# Fitting an antibody Fv to a streptococcal ABM domain

This site on an ABM domain-containing protein from Streptococcus poses a mixed chemical problem. Nonpolar side chains lie among acids, amides and a lysine on a largely helical surface, so a binder has to cover greasy patches while compensating the polar groups it strips of water.

Target sequence: MKIINASFFIKADKREEFLADTLPLIRSSRAESGNISYQLYEAIDTPNQFVMVEEWQDQTAIDQHNSNPLLIQLLENLKMYSSAEPIIKVTEG

Starting Fv: VH: EVQLVQSGAEVKKPGESLKISCKGSGYFISLYATAWVRQMPGKGLEWMGMIFALENDIRYSPSFQGQVTISADKSITTAYLQWSSLKASDTAMYYCARGLGLYIPIFLYWGQGTLVTVSS VL: DIVMTQTPLSSPVTLGQPASISCRSSQSLLAKNGDTMLSWLQQRPGQPPRLLIYKVSNRASGVPDRFSGSGAGTDFTLKISRVEAEDVGVYYCMQTVQRPFTFGGGTKVEIK

Computed backbone of the complex, before any changes:
Amino acid sequence: MKIINASFFIKADKREEFLADTLPLIRSSRAESGNISYQLYEAIDTPNQFVMVEEWQDQTAIDQHNSNPLLIQLLENLKMYSSAEPIIKVTEG
Amino acid sequence: EVQLVQSGAEVKKPGESLKISCKGSGYFISLYATAWVRQMPGKGLEWMGMIFALENDIRYSPSFQGQVTISADKSITTAYLQWSSLKASDTAMYYCARGLGLYIPIFLYWGQGTLVTVSS
Amino acid sequence: DIVMTQTPLSSPVTLGQPASISCRSSQSLLAKNGDTMLSWLQQRPGQPPRLLIYKVSNRASGVPDRFSGSGAGTDFTLKISRVEAEDVGVYYCMQTVQRPFTFGGGTKVEIK
């Protein structure tokens, strides 16, 4: 099992656009056969600081997820949305 | 918009060092592979290697291992290709290319190329 | 290394007629995740390569629908349904299933 924490630092004026990209992605990701969980959280004390907490069966599932068109679209737009570079951490569960 | 802009043409002599650059804009370099591709005069394309800047994970083609150094500077969204000692056979066009998505080696965006000429 | 063999080396065509380019790989390009990692690139004279087709049959954004890709396993085809003057250039297949990534030798499309 693999765990991914992807932290996003979003400009206040791009919050709605970021969420418009990510909410469909969440639904699509949960429907992928190798997905165990896929949840977006926001820091209570720091608005527009998000973390996507993801659990995947194995590396093959992650490789398939990386090809998800909605993820590709989010990443393509991410520089425009972000106040800082995202942080991605992958661990074994 | 995503763009890759490479450093200008170089005329060098054998034995000289060289570092050419590929500056990206519109994306975070750490999220994508950046590849270097050689095209010798009148010849086809050769993949030299790639870097994933986040982890400084560099993968060379065996034909280029030890012949060049690939590196990146995340703070300025720039990848580099470097020779410590140029040979005449290094005369070629060099392209950089960015992957389609996170760890996806499908090269969607290409730089304009850097012509390197090595002659006595 | 996976060897990519393209035929023909040169394809002179009349404007408005179809062109067909073949690419054969020395081993399967099917990745573990089920994707077939075969791309087609176009290089117009004096320009950098441009991605046309990825994963056998997917057109990259902005690529006209006269370009189509097909194939499976080790045999792949790029077709241009009606060649236009701007299609002149060299076309390459590329595999990215296994490092080192390798290209075919190229097919020159030109107007006769």

Every structure and outcome here was computed, and none was measured. Residues marked VH or VL belong to the binder, and numbering is sequential along each chain rather than by an antibody scheme.

## 1. VH Y103H/VL N33T

VH Y103H/VL N33T ranked better than the start and became the running best. In CDR-L1, asparagine had only grazed the target, whereas threonine packed against target D63 and Q64, with a backbone hydrogen bond to the latter. VH residue 103 stayed marginal. Hydrogen bonds also appeared from the VH L102 backbone to target N66 and from VL K55 to target S67, suggesting that the pair seated the loops better along this helix.

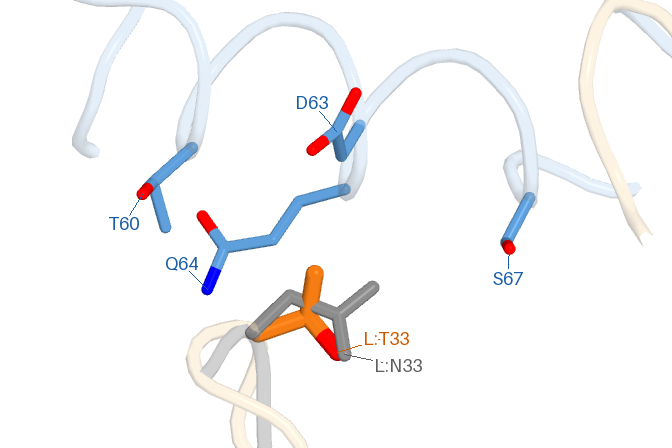
VL N33T is shown with the old side chain gray, the new one orange, and target T60, D63, Q64 and S67 blue. Each close-up shows one of several predicted models, with close polar atoms joined by dashes; the text goes by what most predictions agree on, which may be fewer bonds.

## 2. VH F28D/H103D

VH F28D/H103D was computed to be strongly unfavorable. VH F28 in CDR-H1 had rested on a patch including target L78, K79 and P86, while VH H103 only brushed target N66. The variant could not be placed reliably, so its contacts are unknown. Putting a carboxylate where a ring had covered nonpolar surface was the likelier cause.

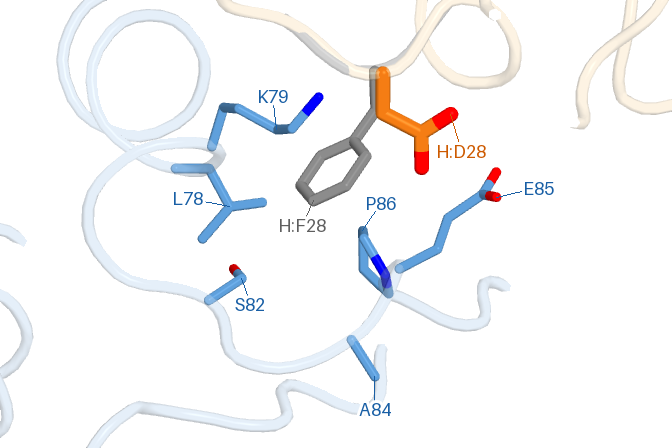
VH F28D is laid onto the earlier pose beside target L78, K79, S82, A84, E85 and P86.

## 3. VH L54G/VL R99E

By the model, VH L54G/VL R99E was more likely to bind, and both mutations were kept. The CDR-H2 leucine had scarcely reached target I88, and glycine made no lasting contact. Neither arginine nor glutamate at VL 99 in CDR-L3 engaged the target, so the contacts do not explain the gain.

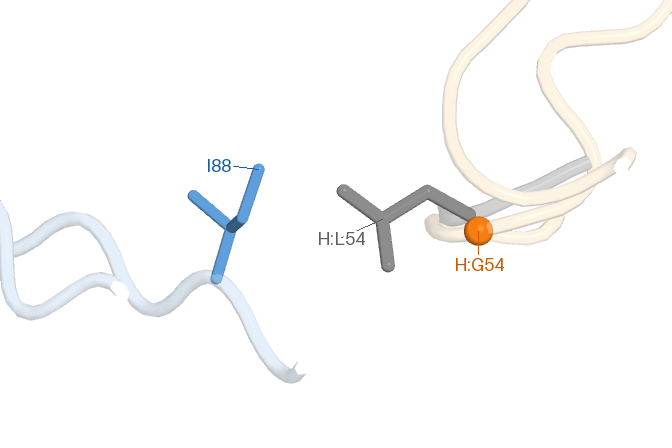
VH L54G is shown near target I88.

## 4. VH A33W/G99T

VH A33W/G99T ranked about level with the running best and was not kept. Neither position, in CDR-H1 and CDR-H3 respectively, held a steady target contact before or after. The added bulk seemed tolerated, although VH L102 lost its packing on target I88.

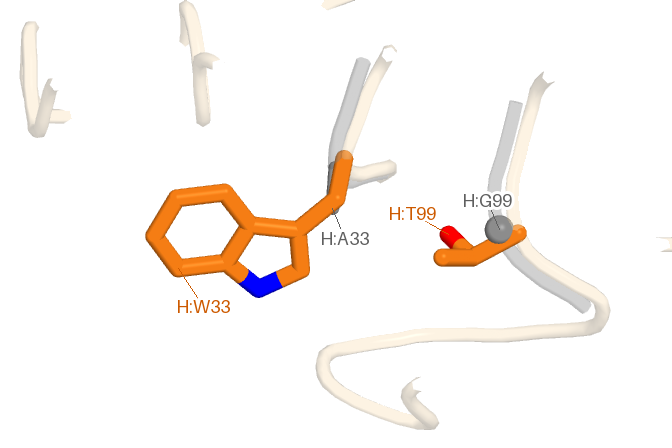
VH A33W and G99T are shown with no target residue close enough to draw.

## 5. VH G26Y/Y32M

VH G26Y/Y32M ranked far worse. In CDR-H1, VH Y32 had hydrogen-bonded to the backbone of target L75, but methionine, which has no hydroxyl, found no stable contact. The pose changed, and VH residue 26 went from skimming target E76 and K79 to skimming E85. The lost hydrogen bond is a plausible cause, though replacing a flexible glycine may also have hurt.

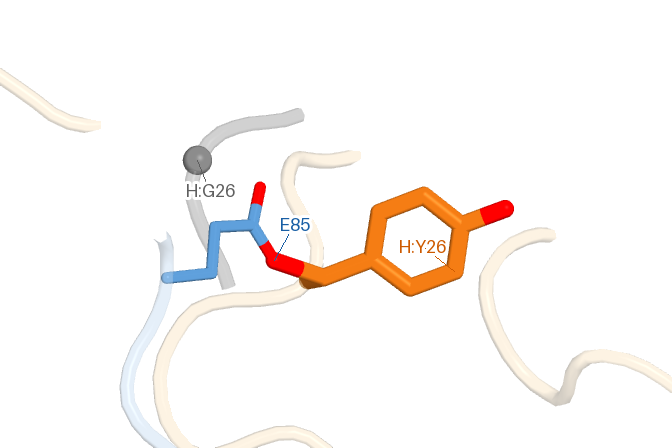
VH G26Y is shown near target E85, with the old binder laid onto the new pose.

## 6. VH R98K/L102V

With VH R98K/L102V, both in CDR-H3, binding became much less likely by the model. Arginine had formed a salt bridge with target E76, which lysine did not maintain despite having the same charge. Valine kept the contacts with target N66 but packed on L75 instead of I88. The bridge may need arginine's reach and broad guanidinium group, although neither mutation was tested alone.

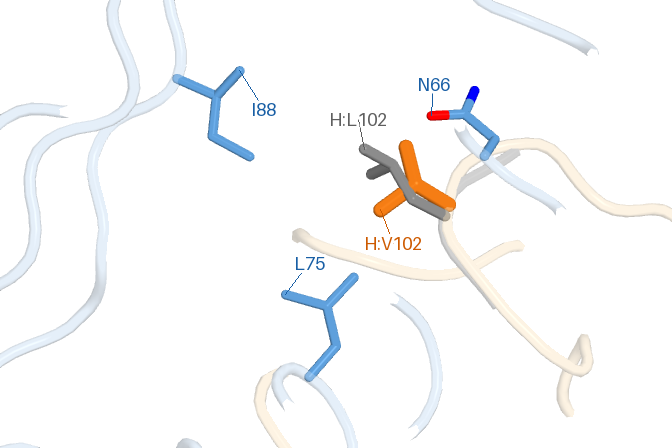
VH L102V is shown with target N66, L75 and I88.

## 7. VH L31T/R98H

The computed effect of VH L31T/R98H was highly unfavorable. Threonine still packed on target P86 as leucine had, but the short, mostly neutral histidine lost the salt bridge to target E76. New backbone hydrogen bonds from VH I29 and S30 to target E85 did not compensate. This variant and the previous one shared the loss of that bridge, which strengthens the case for arginine.

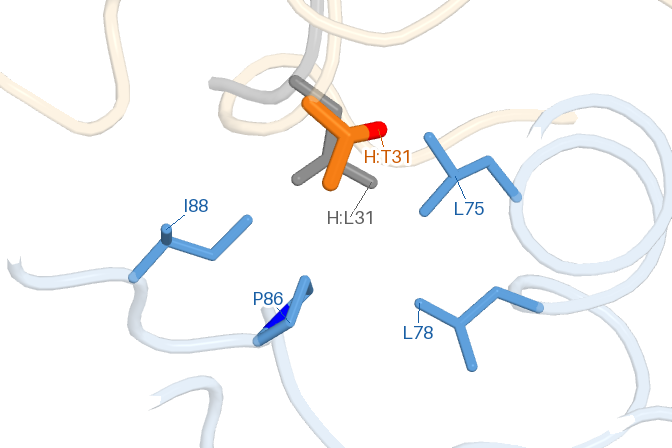
VH L31T is shown among target L75, L78, P86 and I88.

## 8. VH I104N/VL D35E

VH I104N/VL D35E fell far below the running best. The CDR-H3 isoleucine had packed against target N66 and I72; asparagine held neither, and VH L102 also let go of target N66 and I88. The longer VL glutamate turned a faint contact with target S67 into a hydrogen bond, and VH H103 engaged target Q59 and D63. These gains apparently could not replace the hydrophobic packing.

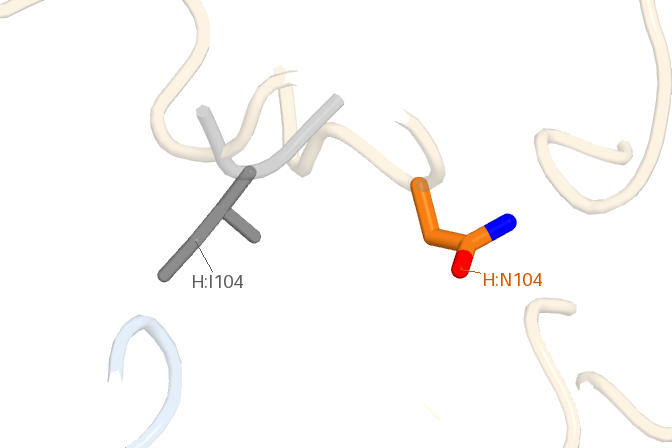
VH I104N is shown with the old binder laid onto the new pose and no target residue near enough to draw.

## 9. VH G26R/A33W

VH G26R/A33W was computed to be favorable and became the running best. Like glycine, arginine only brushed target E76 and K79, now reaching M80 too, while tryptophan made no steady contact. Elsewhere, VH I104 added packing on target S67. Since VH A33W had appeared in a neutral pair, arginine may have helped, perhaps through attraction to nearby acids, but these faint contacts do not settle the credit.

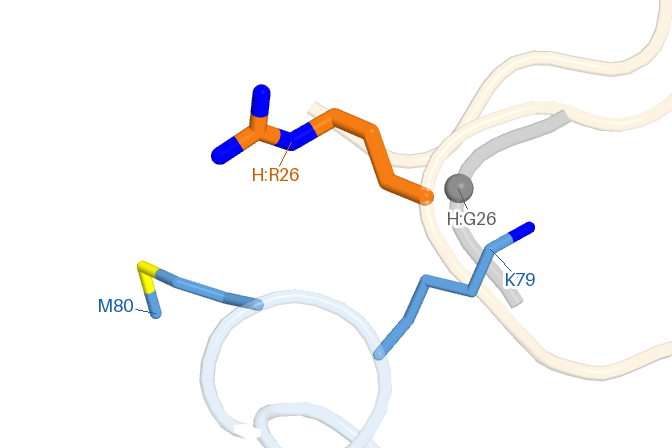
VH G26R is shown beside target K79 and M80.

## 10. VH S30D/VL K55L

By the model, VH S30D/VL K55L was far less likely to bind. The CDR-H1 serine had hydrogen-bonded to target E85, and aspartate instead put a negative charge beside that acid. In CDR-L2, leucine could not reproduce lysine's hydrogen bond to target S67. CDR-H3 lost contacts too, so repulsion and poorer seating probably both contributed.

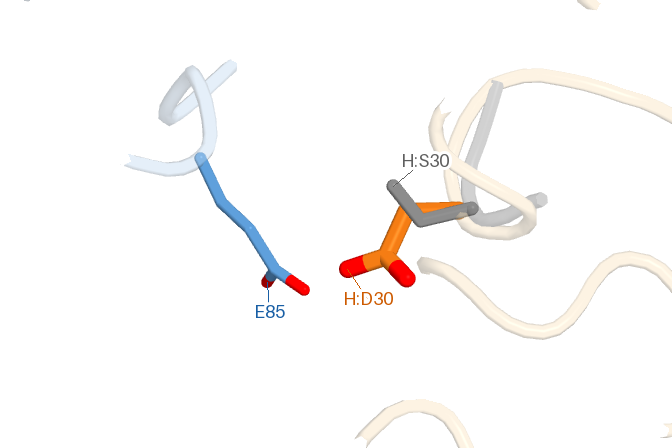
VH S30D is shown next to target E85.

## 11. VH Y32K/Y109A

VH Y32K/Y109A ranked much worse. Lysine exchanged the hydrogen bond to the target L75 backbone for a salt bridge with E76, while alanine removed the CDR-H3 tyrosine's packing and hydrogen bond on that same glutamate. At target S67, VL D35 replaced VL K55 as the hydrogen-bond partner. An extra charge pair seemed a poor substitute for the tyrosines.

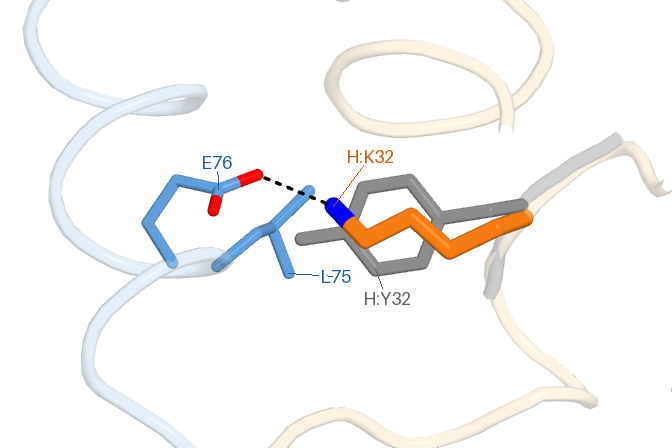
VH Y32K is shown with target L75 and E76.

## 12. VH G101A/VL T33D

VH G101A/VL T33D was computed to be unfavorable. Aspartate retained the backbone hydrogen bond to target Q64 but stopped packing on it, and lay against acidic D63. Alanine, like glycine, touched the target only lightly, yet VH L102 lost its hydrogen bond to target N66 and VH I104 left target I72. Either the new charge or a methyl group disturbing CDR-H3 could have been responsible.

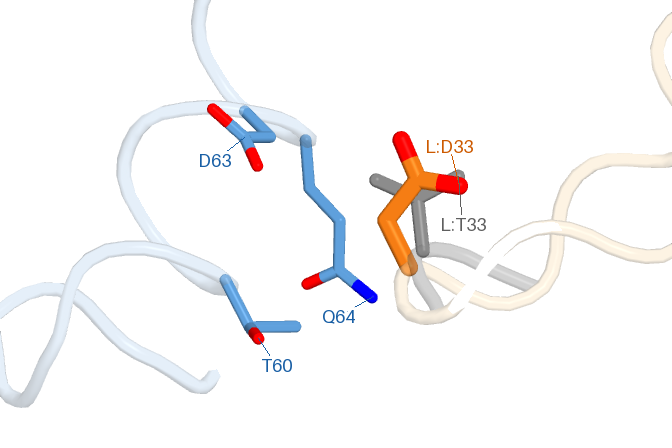
VL T33D is shown with target T60, D63 and Q64.

## 13. VH I104L/VL K32S

The ranking was essentially unchanged by VH I104L/VL K32S, so the running best stood. Leucine preserved packing on target N66 and I72, though not S67, and VL residue 32 barely reached target T60 in either form. Set beside the asparagine variant, this suggests that nonpolar character mattered more than exact shape at VH 104.

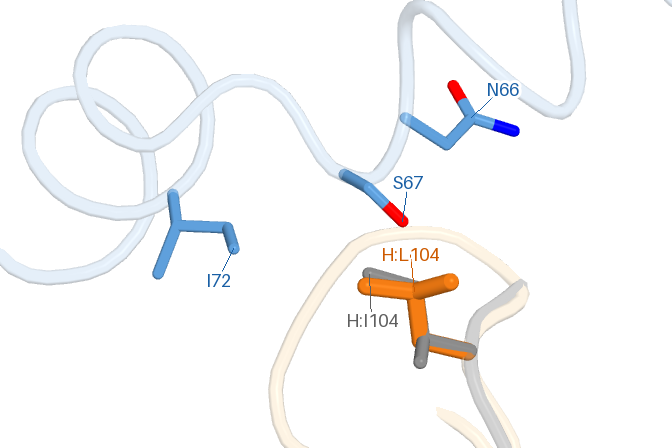
VH I104L is shown against target N66, S67 and I72.

## 14. VH H103S/Y109R

VH H103S/Y109R ranked worse. Serine, like histidine, merely grazed target N66. Arginine formed a salt bridge with target E76 in place of tyrosine's hydrogen bond and packing. With VH R98 already paired to that acid, another cation may have offered less than the ring did.

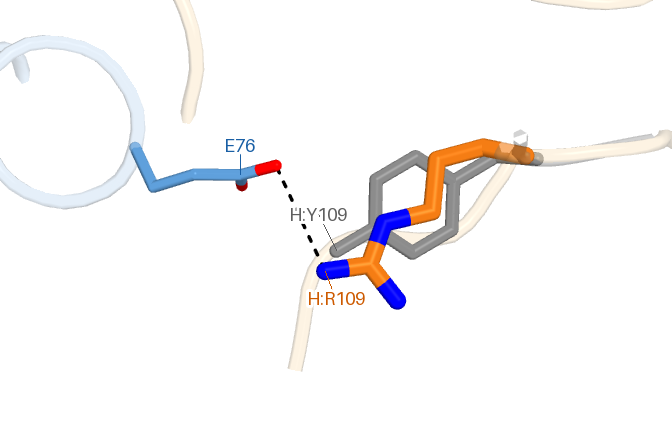
VH Y109R is shown beside target E76.

## 15. VH F28L/S30K

The model rated VH F28L/S30K much less likely to bind. Leucine kept phenylalanine's contacts with target L78, K79 and P86 but gave up S82, A84 and E85. Lysine replaced serine's hydrogen bond to target E85 with a salt bridge and also bonded to the P86 backbone, yet VH L31, L102 and I104 each lost a contact. The missing ring, the bulkier lysine or both may have unsettled the fit.

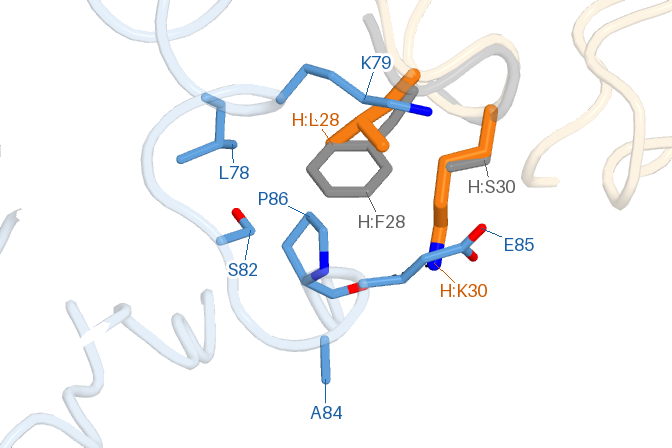
VH F28L and S30K are shown with target L78, K79, S82, A84, E85 and P86.

## What the target wants from a binder

The overall best was variant 9, which carried VH G26R/A33W/L54G/Y103H and VL N33T/R99E. It ranked far better than the start, with a confidently predicted interface.

Final Fv: VH: EVQLVQSGAEVKKPGESLKISCKGSRYFISLYWTAWVRQMPGKGLEWMGMIFAGENDIRYSPSFQGQVTISADKSITTAYLQWSSLKASDTAMYYCARGLGLHIPIFLYWGQGTLVTVSS VL: DIVMTQTPLSSPVTLGQPASISCRSSQSLLAKTGDTMLSWLQQRPGQPPRLLIYKVSNRASGVPDRFSGSGAGTDFTLKISRVEAEDVGVYYCMQTVQEPFTFGGGTKVEIK

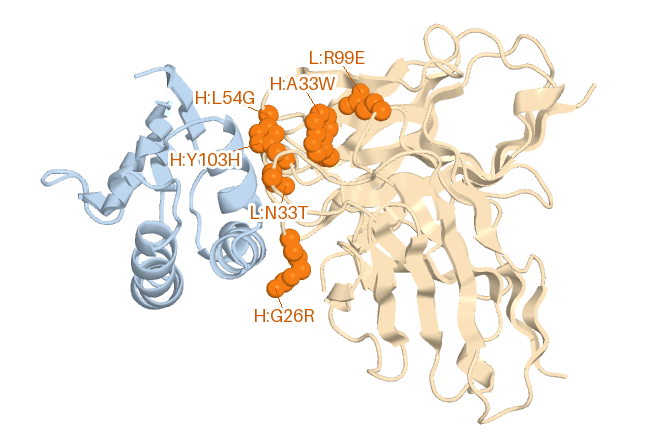
The final complex is shown with the target pale blue, the binder pale orange and side chains that differ from the start as orange spheres.

Because mutations came in pairs, preferences at single positions remain inferences. In CDR-H1, the predictions favor an aromatic ring at VH 28 over the target patch from L78 to P86, with VH L31 alongside. They also favor a small, neutral hydrogen-bond donor at VH 30 for target E85 and a tyrosine at VH 32 for the target L75 backbone.

In CDR-H3, they favor VH R98 and Y109 together on target E76, and nonpolar side chains at VH 100, 102 and 104 over target N66, I72 and I88. VL T33 and K55 complete the interface along target D63, Q64 and S67.

The predictions argue against acids facing target E85 or D63, polar replacements at VH 28 or 104, and shorter substitutes for VH R98. Every variant that gained a salt bridge while giving up an interface aromatic ranked worse, so those rings are best preserved.